# Mutating a helical minibinder against a response regulator receiver domain

The surface covered by this binder took in one face of a helix, several neighbouring loops and part of a second helix, mixing hydrophobic side chains with charged ones. It belonged to a response regulator receiver domain-containing protein from Hyphomicrobiales.

Target sequence: MTGKTGPTVIVVDDDDAVRHSLQFALELEGFQVRTYGNGEQLLSAGLIARGGCLVIDYSMPGLDGLALLARLRANGVCVPAILISARLTEDVRRRAAEAGYRRILEKPLEGPALVDCIRQATSPDVGGSGTSLR

Starting binder, 81 residues: SMAEVLRTKQEIGFKFIRIATAHVEEGEELQKQVDETLRALMKEVSEENDLEELKKIKKEVEELKEESKKLVKRLRKERNQ

All structures and effects described here were computed, not measured, with each effect drawn from a comparison of predicted interfaces. Every step mutated the binder in the best design so far and was judged against that design.

## Step 1: arginine in place of Phe14, serine in place of Glu63

This pair of mutations was predicted to destabilize the complex. Phe14, on the binder's first helix, had lain against target Glu29, Gly111, Pro112 and Val115, whereas binder Glu63 only grazed target His20. The variant could not be placed reliably. Putting a charge in a largely nonpolar patch was the likelier cause, though the two effects could not be separated.

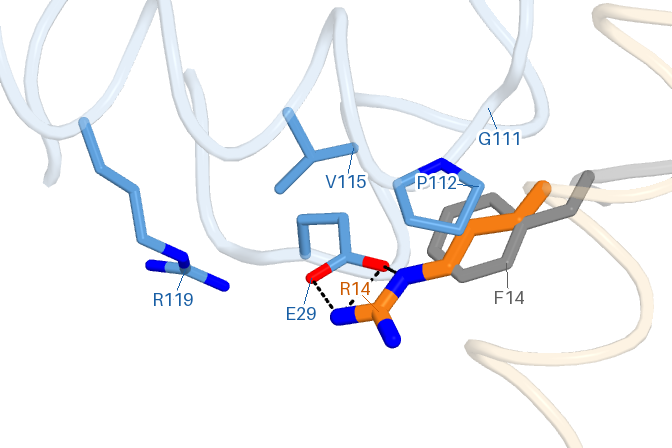
Arginine in place of Phe14 near target Glu29, Gly111, Pro112, Val115 and Arg119, with the old side chain gray, the new one orange and target residues blue. Here and below, any dashes link polar atoms that lie close in one sampled model; the discussion ignores those that don't recur across predictions.

## Step 2: serine in place of Gln10

Serine here was predicted to weaken binding. Gln10, on the first helix, had rested against target Glu29 and hydrogen-bonded to it. Serine may have been too short to do the same, although the variant's position on the target was uncertain.

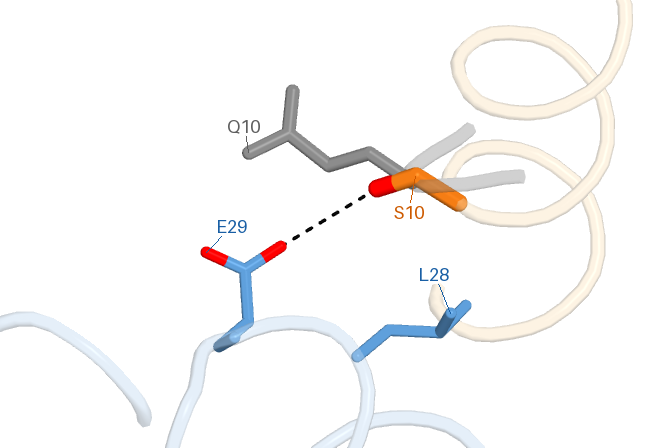
Serine in place of Gln10, with target Leu28 and Glu29.

## Step 3: glutamate in place of Leu64

The mutation brought a predicted loss. From the binder's third helix, Leu64 had covered target His20, Ser21 and Phe24. No dependable pose emerged, perhaps because a carboxylate is costly to bury against an aromatic ring.

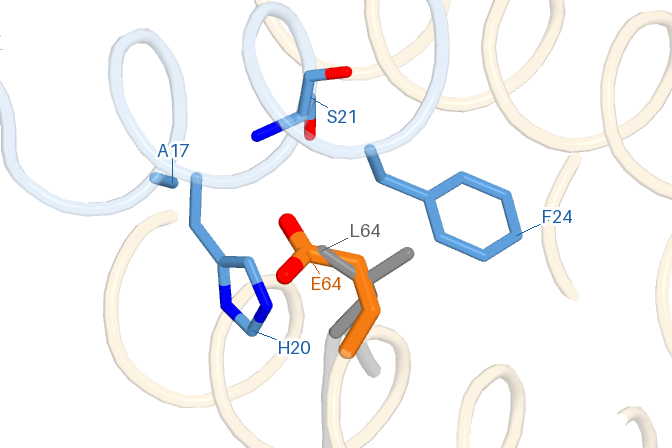
Glutamate in place of Leu64, with target Ala17, His20, Ser21 and Phe24.

## Step 4: glutamate in place of Arg18, serine in place of Thr21

Together these first-helix mutations gave a large predicted gain and were carried forward. Arg18 had touched target Pro108 and formed a salt bridge with target Glu110; the glutamate only brushed Pro108 and Leu109. Binder Ser21 lost threonine's contact with Pro108 but stayed against target Lys107 and Leu109, keeping the hydrogen bond to the Leu109 backbone.

Target Phe24 also changed partners, exchanging binder Ile12 and Glu60 for Phe16 and Glu67. The binder may have settled more comfortably, but the contacts did not clearly explain the gain, and neither mutation could be credited alone.

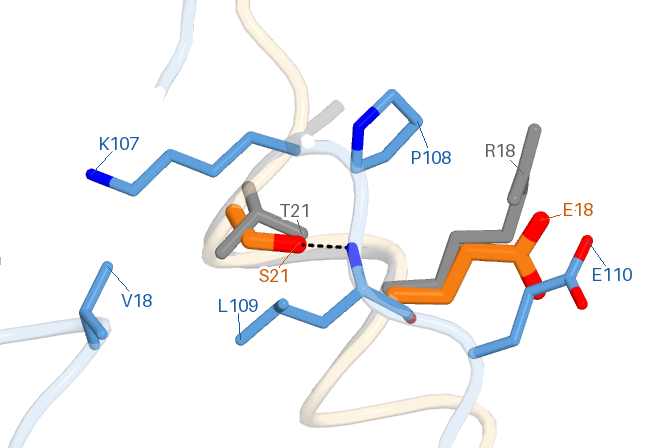
Glutamate in place of Arg18 and serine in place of Thr21, with target Val18 and Lys107 through Glu110.

## Step 5: phenylalanine in place of Leu64

Predicted affinity decreased. Leucine by now touched only target Phe24, while phenylalanine also reached target His20 and Ser21 and made a backbone hydrogen bond to His20. However, the binder shifted, gaining some contacts while its Ala20 left target Ala17 and its Ser21 stopped packing against target Leu109. The ring's extra contacts apparently did not pay for that rearrangement.

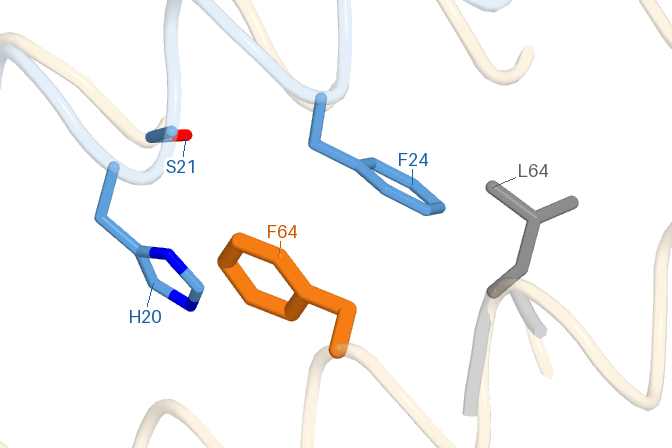
Phenylalanine in place of Leu64, with target His20, Ser21 and Phe24.

## Step 6: tyrosine in place of Phe14

This one added hydroxyl was predicted to be highly damaging, and it left the binding mode unresolved. The site formed by target Glu29, Gly111, Pro112 and Val115 may have offered neither room nor a suitable partner for a polar tip on the ring.

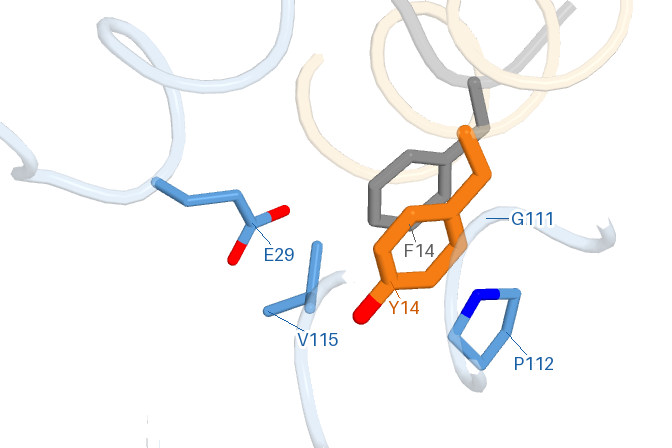
Tyrosine in place of Phe14, with target Glu29, Gly111, Pro112 and Val115.

## Step 7: methionine in place of Phe16, aspartate in place of Glu67

The two were predicted to destabilize the complex severely. On the first helix, methionine kept phenylalanine's contact with target Phe24 but not with target Ser21. On the third, aspartate kept the hydrogen bond to target His20 but no longer touched Phe24. Binder Arg74, Leu75 and Glu78 also lost contacts, suggesting that the third helix had loosened. Either mutation could have been responsible.

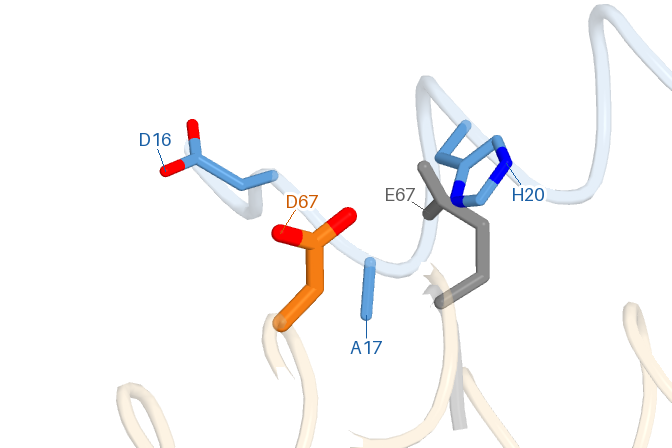
Aspartate in place of Glu67, with target Asp16, Ala17 and His20.

## Step 8: aspartate in place of Phe14

Predicted affinity fell sharply, and no convincing pose remained. Aspartate removed the ring that had covered target Pro112 and Val115 and would have put a negative charge near target Glu29. Both changes probably counted against it.

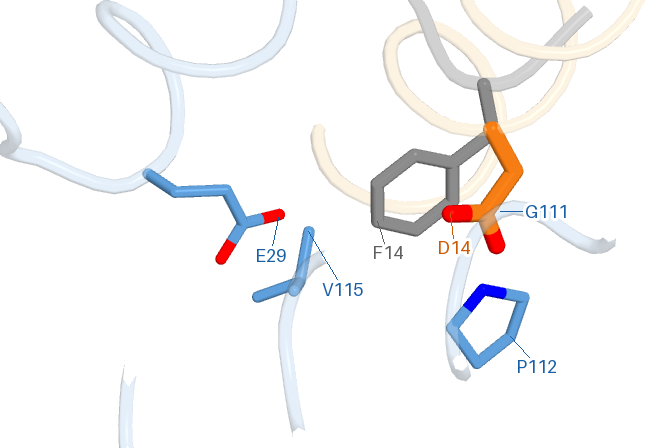
Aspartate in place of Phe14, with target Glu29, Gly111, Pro112 and Val115.

## Step 9: methionine in place of Gln10

Methionine produced a large predicted loss and an uncertain pose. Gln10 was only skimming target Leu28 and Glu29 at this stage, so its contacts hardly explained the size of the effect. A nonpolar side chain may simply have been a poor neighbour for the carboxylate.

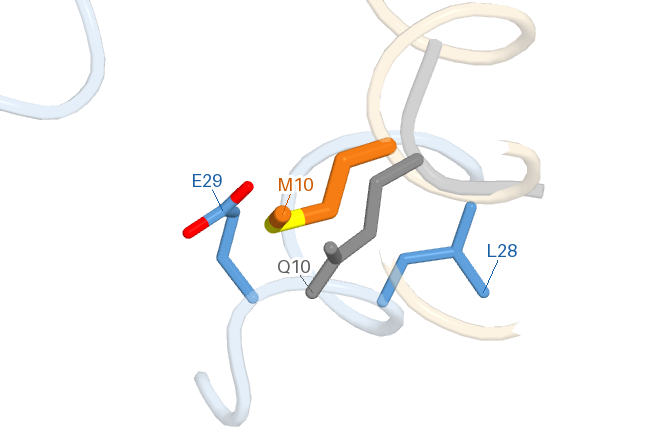
Methionine in place of Gln10, with target Leu28 and Glu29.

## Step 10: aspartate in place of Leu75

This mutation was predicted to weaken binding greatly. Leu75, near the end of the third helix, had sat against target Ala17. The variant had no trustworthy pose, but aspartate would be expected to suit that methyl group poorly, especially with target Asp15 and Asp16 nearby.

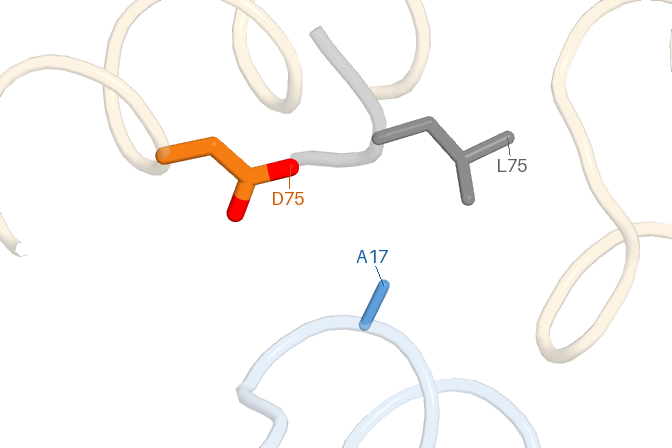
Aspartate in place of Leu75, with target Ala17.

## Step 11: tyrosine in place of Phe16

Tyrosine was predicted to be very damaging. The binder's phenylalanine had nestled against target Ser21 and Phe24, and with the hydroxyl added the complex could not be modelled with confidence. The position seemed sensitive to small changes in shape or polarity.

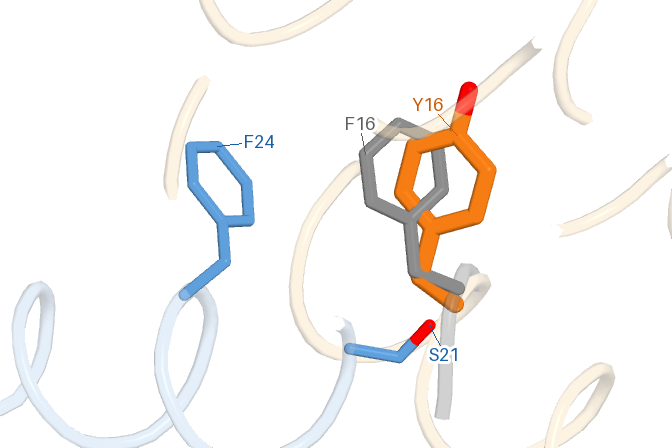
Tyrosine in place of Phe16, with target Ser21 and Phe24.

## Step 12: lysine in place of Gln31

This mutation was predicted to stabilize the complex substantially, and it joined the best design so far. Gln31, on the second helix, had made no lasting contact, whereas lysine formed a salt bridge with target Asp15.

The binder also moved. Its Asp35 and Arg39 met target Ala17 and His20, respectively, and its Gln10 hydrogen-bonded to the backbone of target Leu28, while Glu67 and Arg74 on its third helix lost contacts. The new charge pair plausibly favored a pose that relied on the second helix instead.

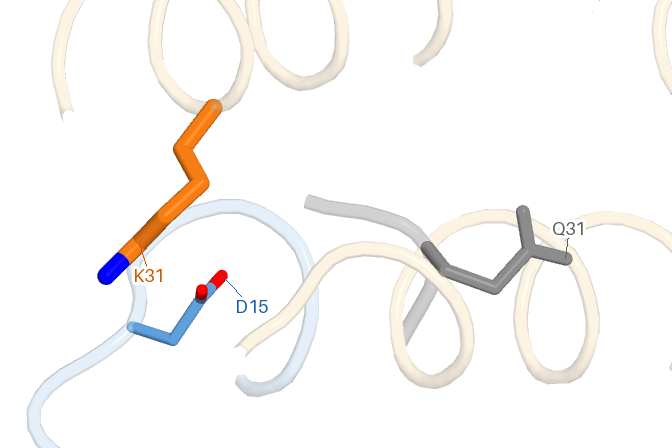
Lysine in place of Gln31, with target Asp15.

## Step 13: histidine in place of Phe16

Predicted affinity dropped steeply. Phenylalanine had leaned on target Phe24 in the new pose; histidine lost that contact and merely grazed target Ser21. Along with the tyrosine result, this suggested a need for a fully nonpolar ring.

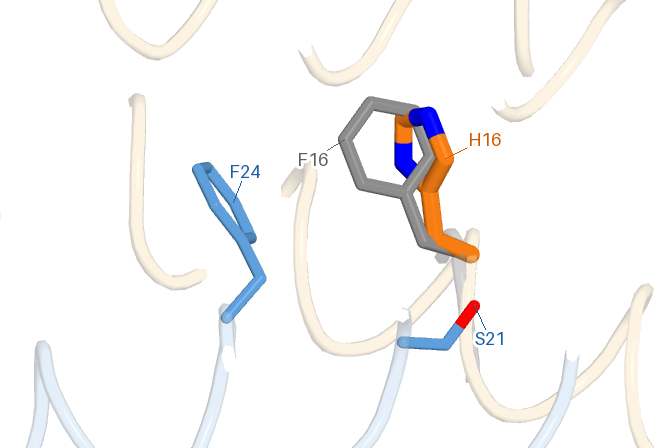
Histidine in place of Phe16, with target Ser21 and Phe24.

## Step 14: phenylalanine in place of Val45

The larger side chain was predicted to weaken binding. Val45, on the second helix, had touched target Phe24. Phenylalanine kept that contact and reached target Leu28, and binder Ser46 also met Phe24. These additions did not explain the loss, though the bulk may have strained the packing.

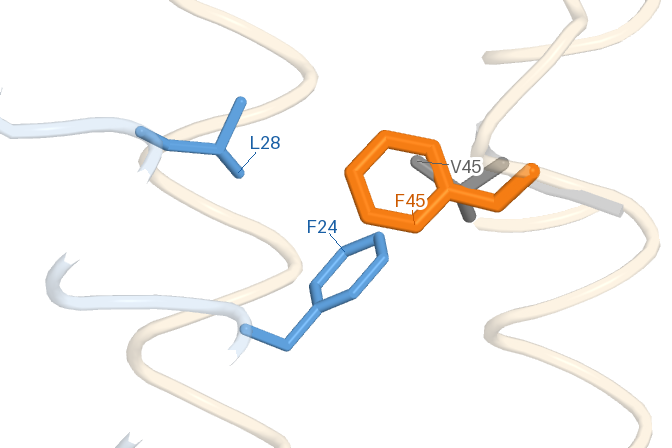
Phenylalanine in place of Val45, with target Phe24 and Leu28.

## Step 15: aspartate in place of Ser21, tyrosine in place of Val45

The combination gave a large predicted loss, with no credible pose. Binder Ser21 had fitted against target Lys107, Pro108 and Leu109 and hydrogen-bonded to the Leu109 backbone, a close fit that a carboxylate might disrupt. Tyrosine again put a bulky ring where valine had met target Phe24. Either or both could have done the damage.

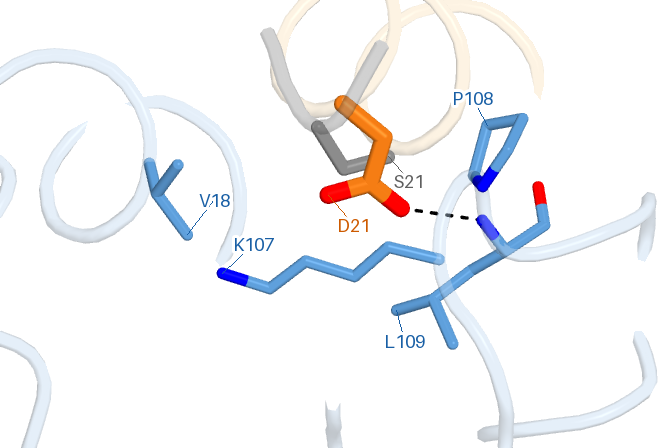
Aspartate in place of binder Ser21, with target Val18, Lys107, Pro108 and Leu109.

## Step 16: lysine in place of Gln10 and of Phe14

The two lysines were predicted to destabilize the complex strongly, and the binder's placement became unreliable. Gln10 had contacted target Leu28 and Glu29, and Phe14 had still covered target Pro112 and Val115. Given the earlier results at position 14, losing the ring was probably enough, so this step said little about lysine at position 10.

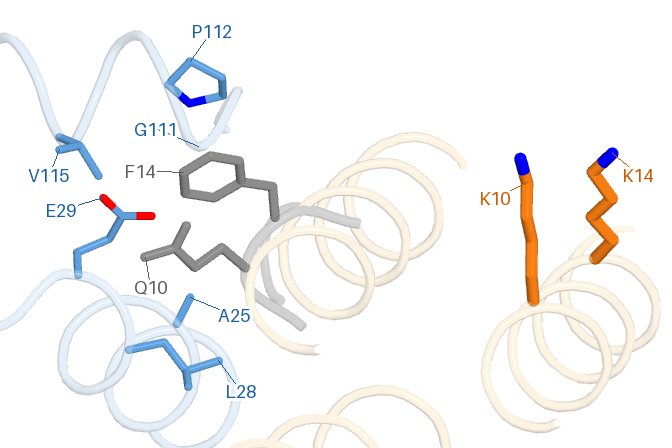
Lysine in place of both Gln10 and Phe14, with target Ala25, Leu28, Glu29, Gly111, Pro112 and Val115.

## Step 17: asparagine in place of Gln10, phenylalanine in place of Glu25

This pair was predicted to be tolerated, with no clear change, and was not kept. Asparagine gave up glutamine's packing and its hydrogen bond to the backbone of target Leu28, bonding instead to target Glu29. In a binder loop, phenylalanine reached target Ala86 where glutamate had made no steady contact. The effects may have been small or may have cancelled.

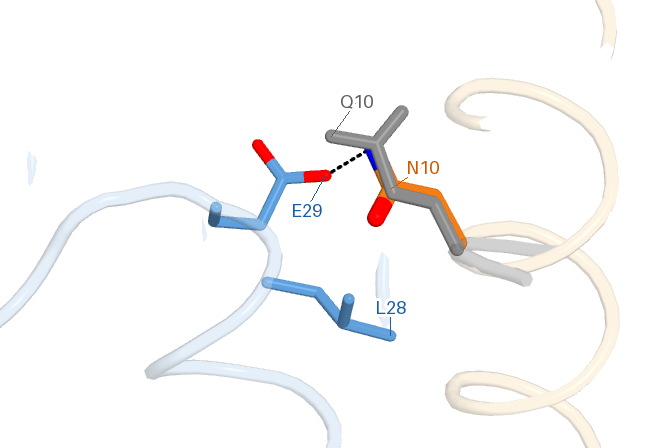
Asparagine in place of Gln10, with target Leu28 and Glu29.

## Step 18: arginine in place of Gln10

Arginine was predicted to strengthen binding and was retained. It lost the hydrogen bond to the backbone of target Leu28, but still lay along target Leu28 and Glu29 and added a salt bridge to Glu29. That pairing apparently outweighed its closeness to the like charge of target Arg119.

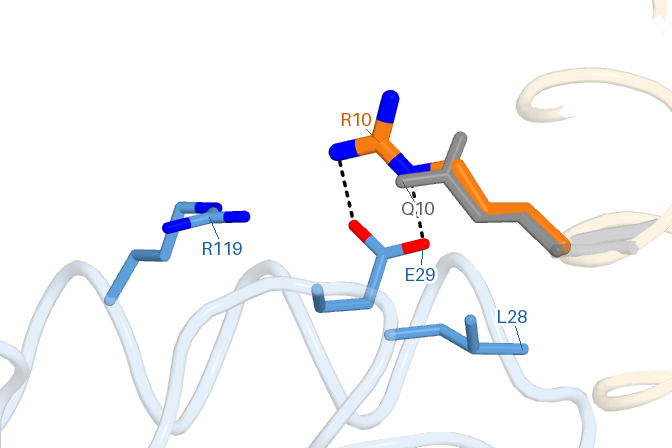
Arginine in place of Gln10, with target Leu28, Glu29 and Arg119.

## Step 19: leucine in place of Met42

Though conservative, this mutation caused a large predicted loss. Met42, on the second helix, had spanned target His20, Ser21 and Phe24; leucine missed Ser21. Binder Ser21 and Val24 also lost contact with target Pro108 and Lys107, respectively, and binder Asp35 now lay near the like charge of target Asp15 rather than Asp16. Methionine's flexible, unbranched chain probably followed this surface better.

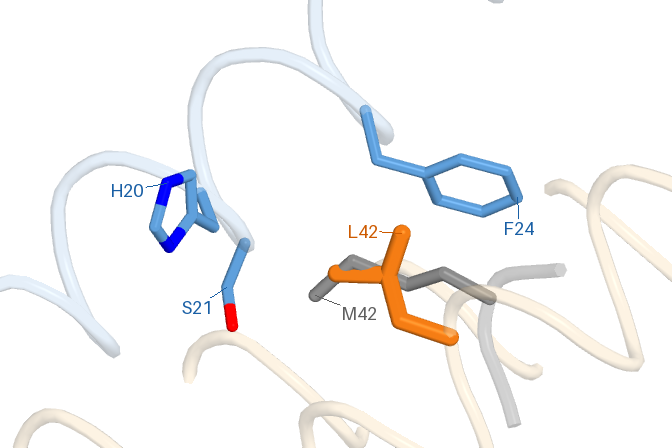
Leucine in place of Met42, with target His20, Ser21 and Phe24.

## The resulting design

The best design overall came from step 18 and carried Arg10, Glu18, Ser21 and Lys31. Its interface was confidently modelled, and its predicted binding was much stronger than that of the starting binder.

Final sequence: SMAEVLRTKREIGFKFIEIASAHVEEGEELKKQVDETLRALMKEVSEENDLEELKKIKKEVEELKEESKKLVKRLRKERNQ

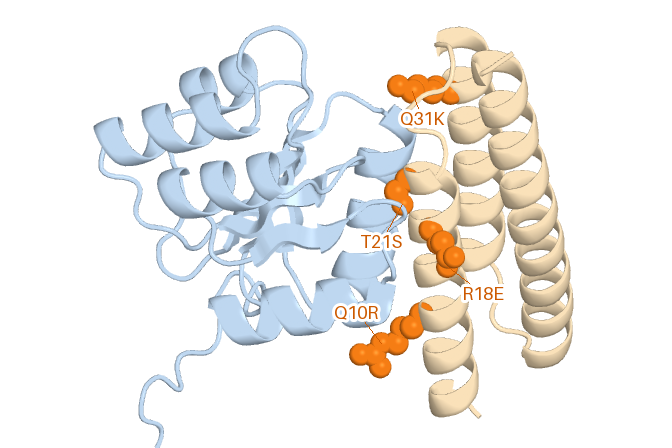
The whole final complex, with the target pale blue, the binder pale orange and side chains that differ from the start as orange spheres.

## What this target wants from a binder

The predictions favored a nonpolar core with phenylalanine at binder position 14, against target Pro112 and Val115, and at position 16, against target Phe24. On the second helix they preferred flexible Met42 across target His20, Ser21 and Phe24, and compact Val45 beside Phe24. Binder Ile17 and Ala20 completed the core but were never varied.

Around that core, they favored positive charges facing the target's acids: arginine at position 10 for Glu29 and lysine at position 31 for Asp15. A small hydroxyl-bearing residue at position 21 bonded to the backbone of target Leu109, with serine favored in combination with binder Glu18.

The predictions argued against polar or charged replacements for either phenylalanine, even tyrosine, and against aspartate or glutamate at hydrophobic contacts. They also disfavored bulky rings at positions 45 and, in the earlier pose, 64, where touching more of the target still lowered predicted affinity.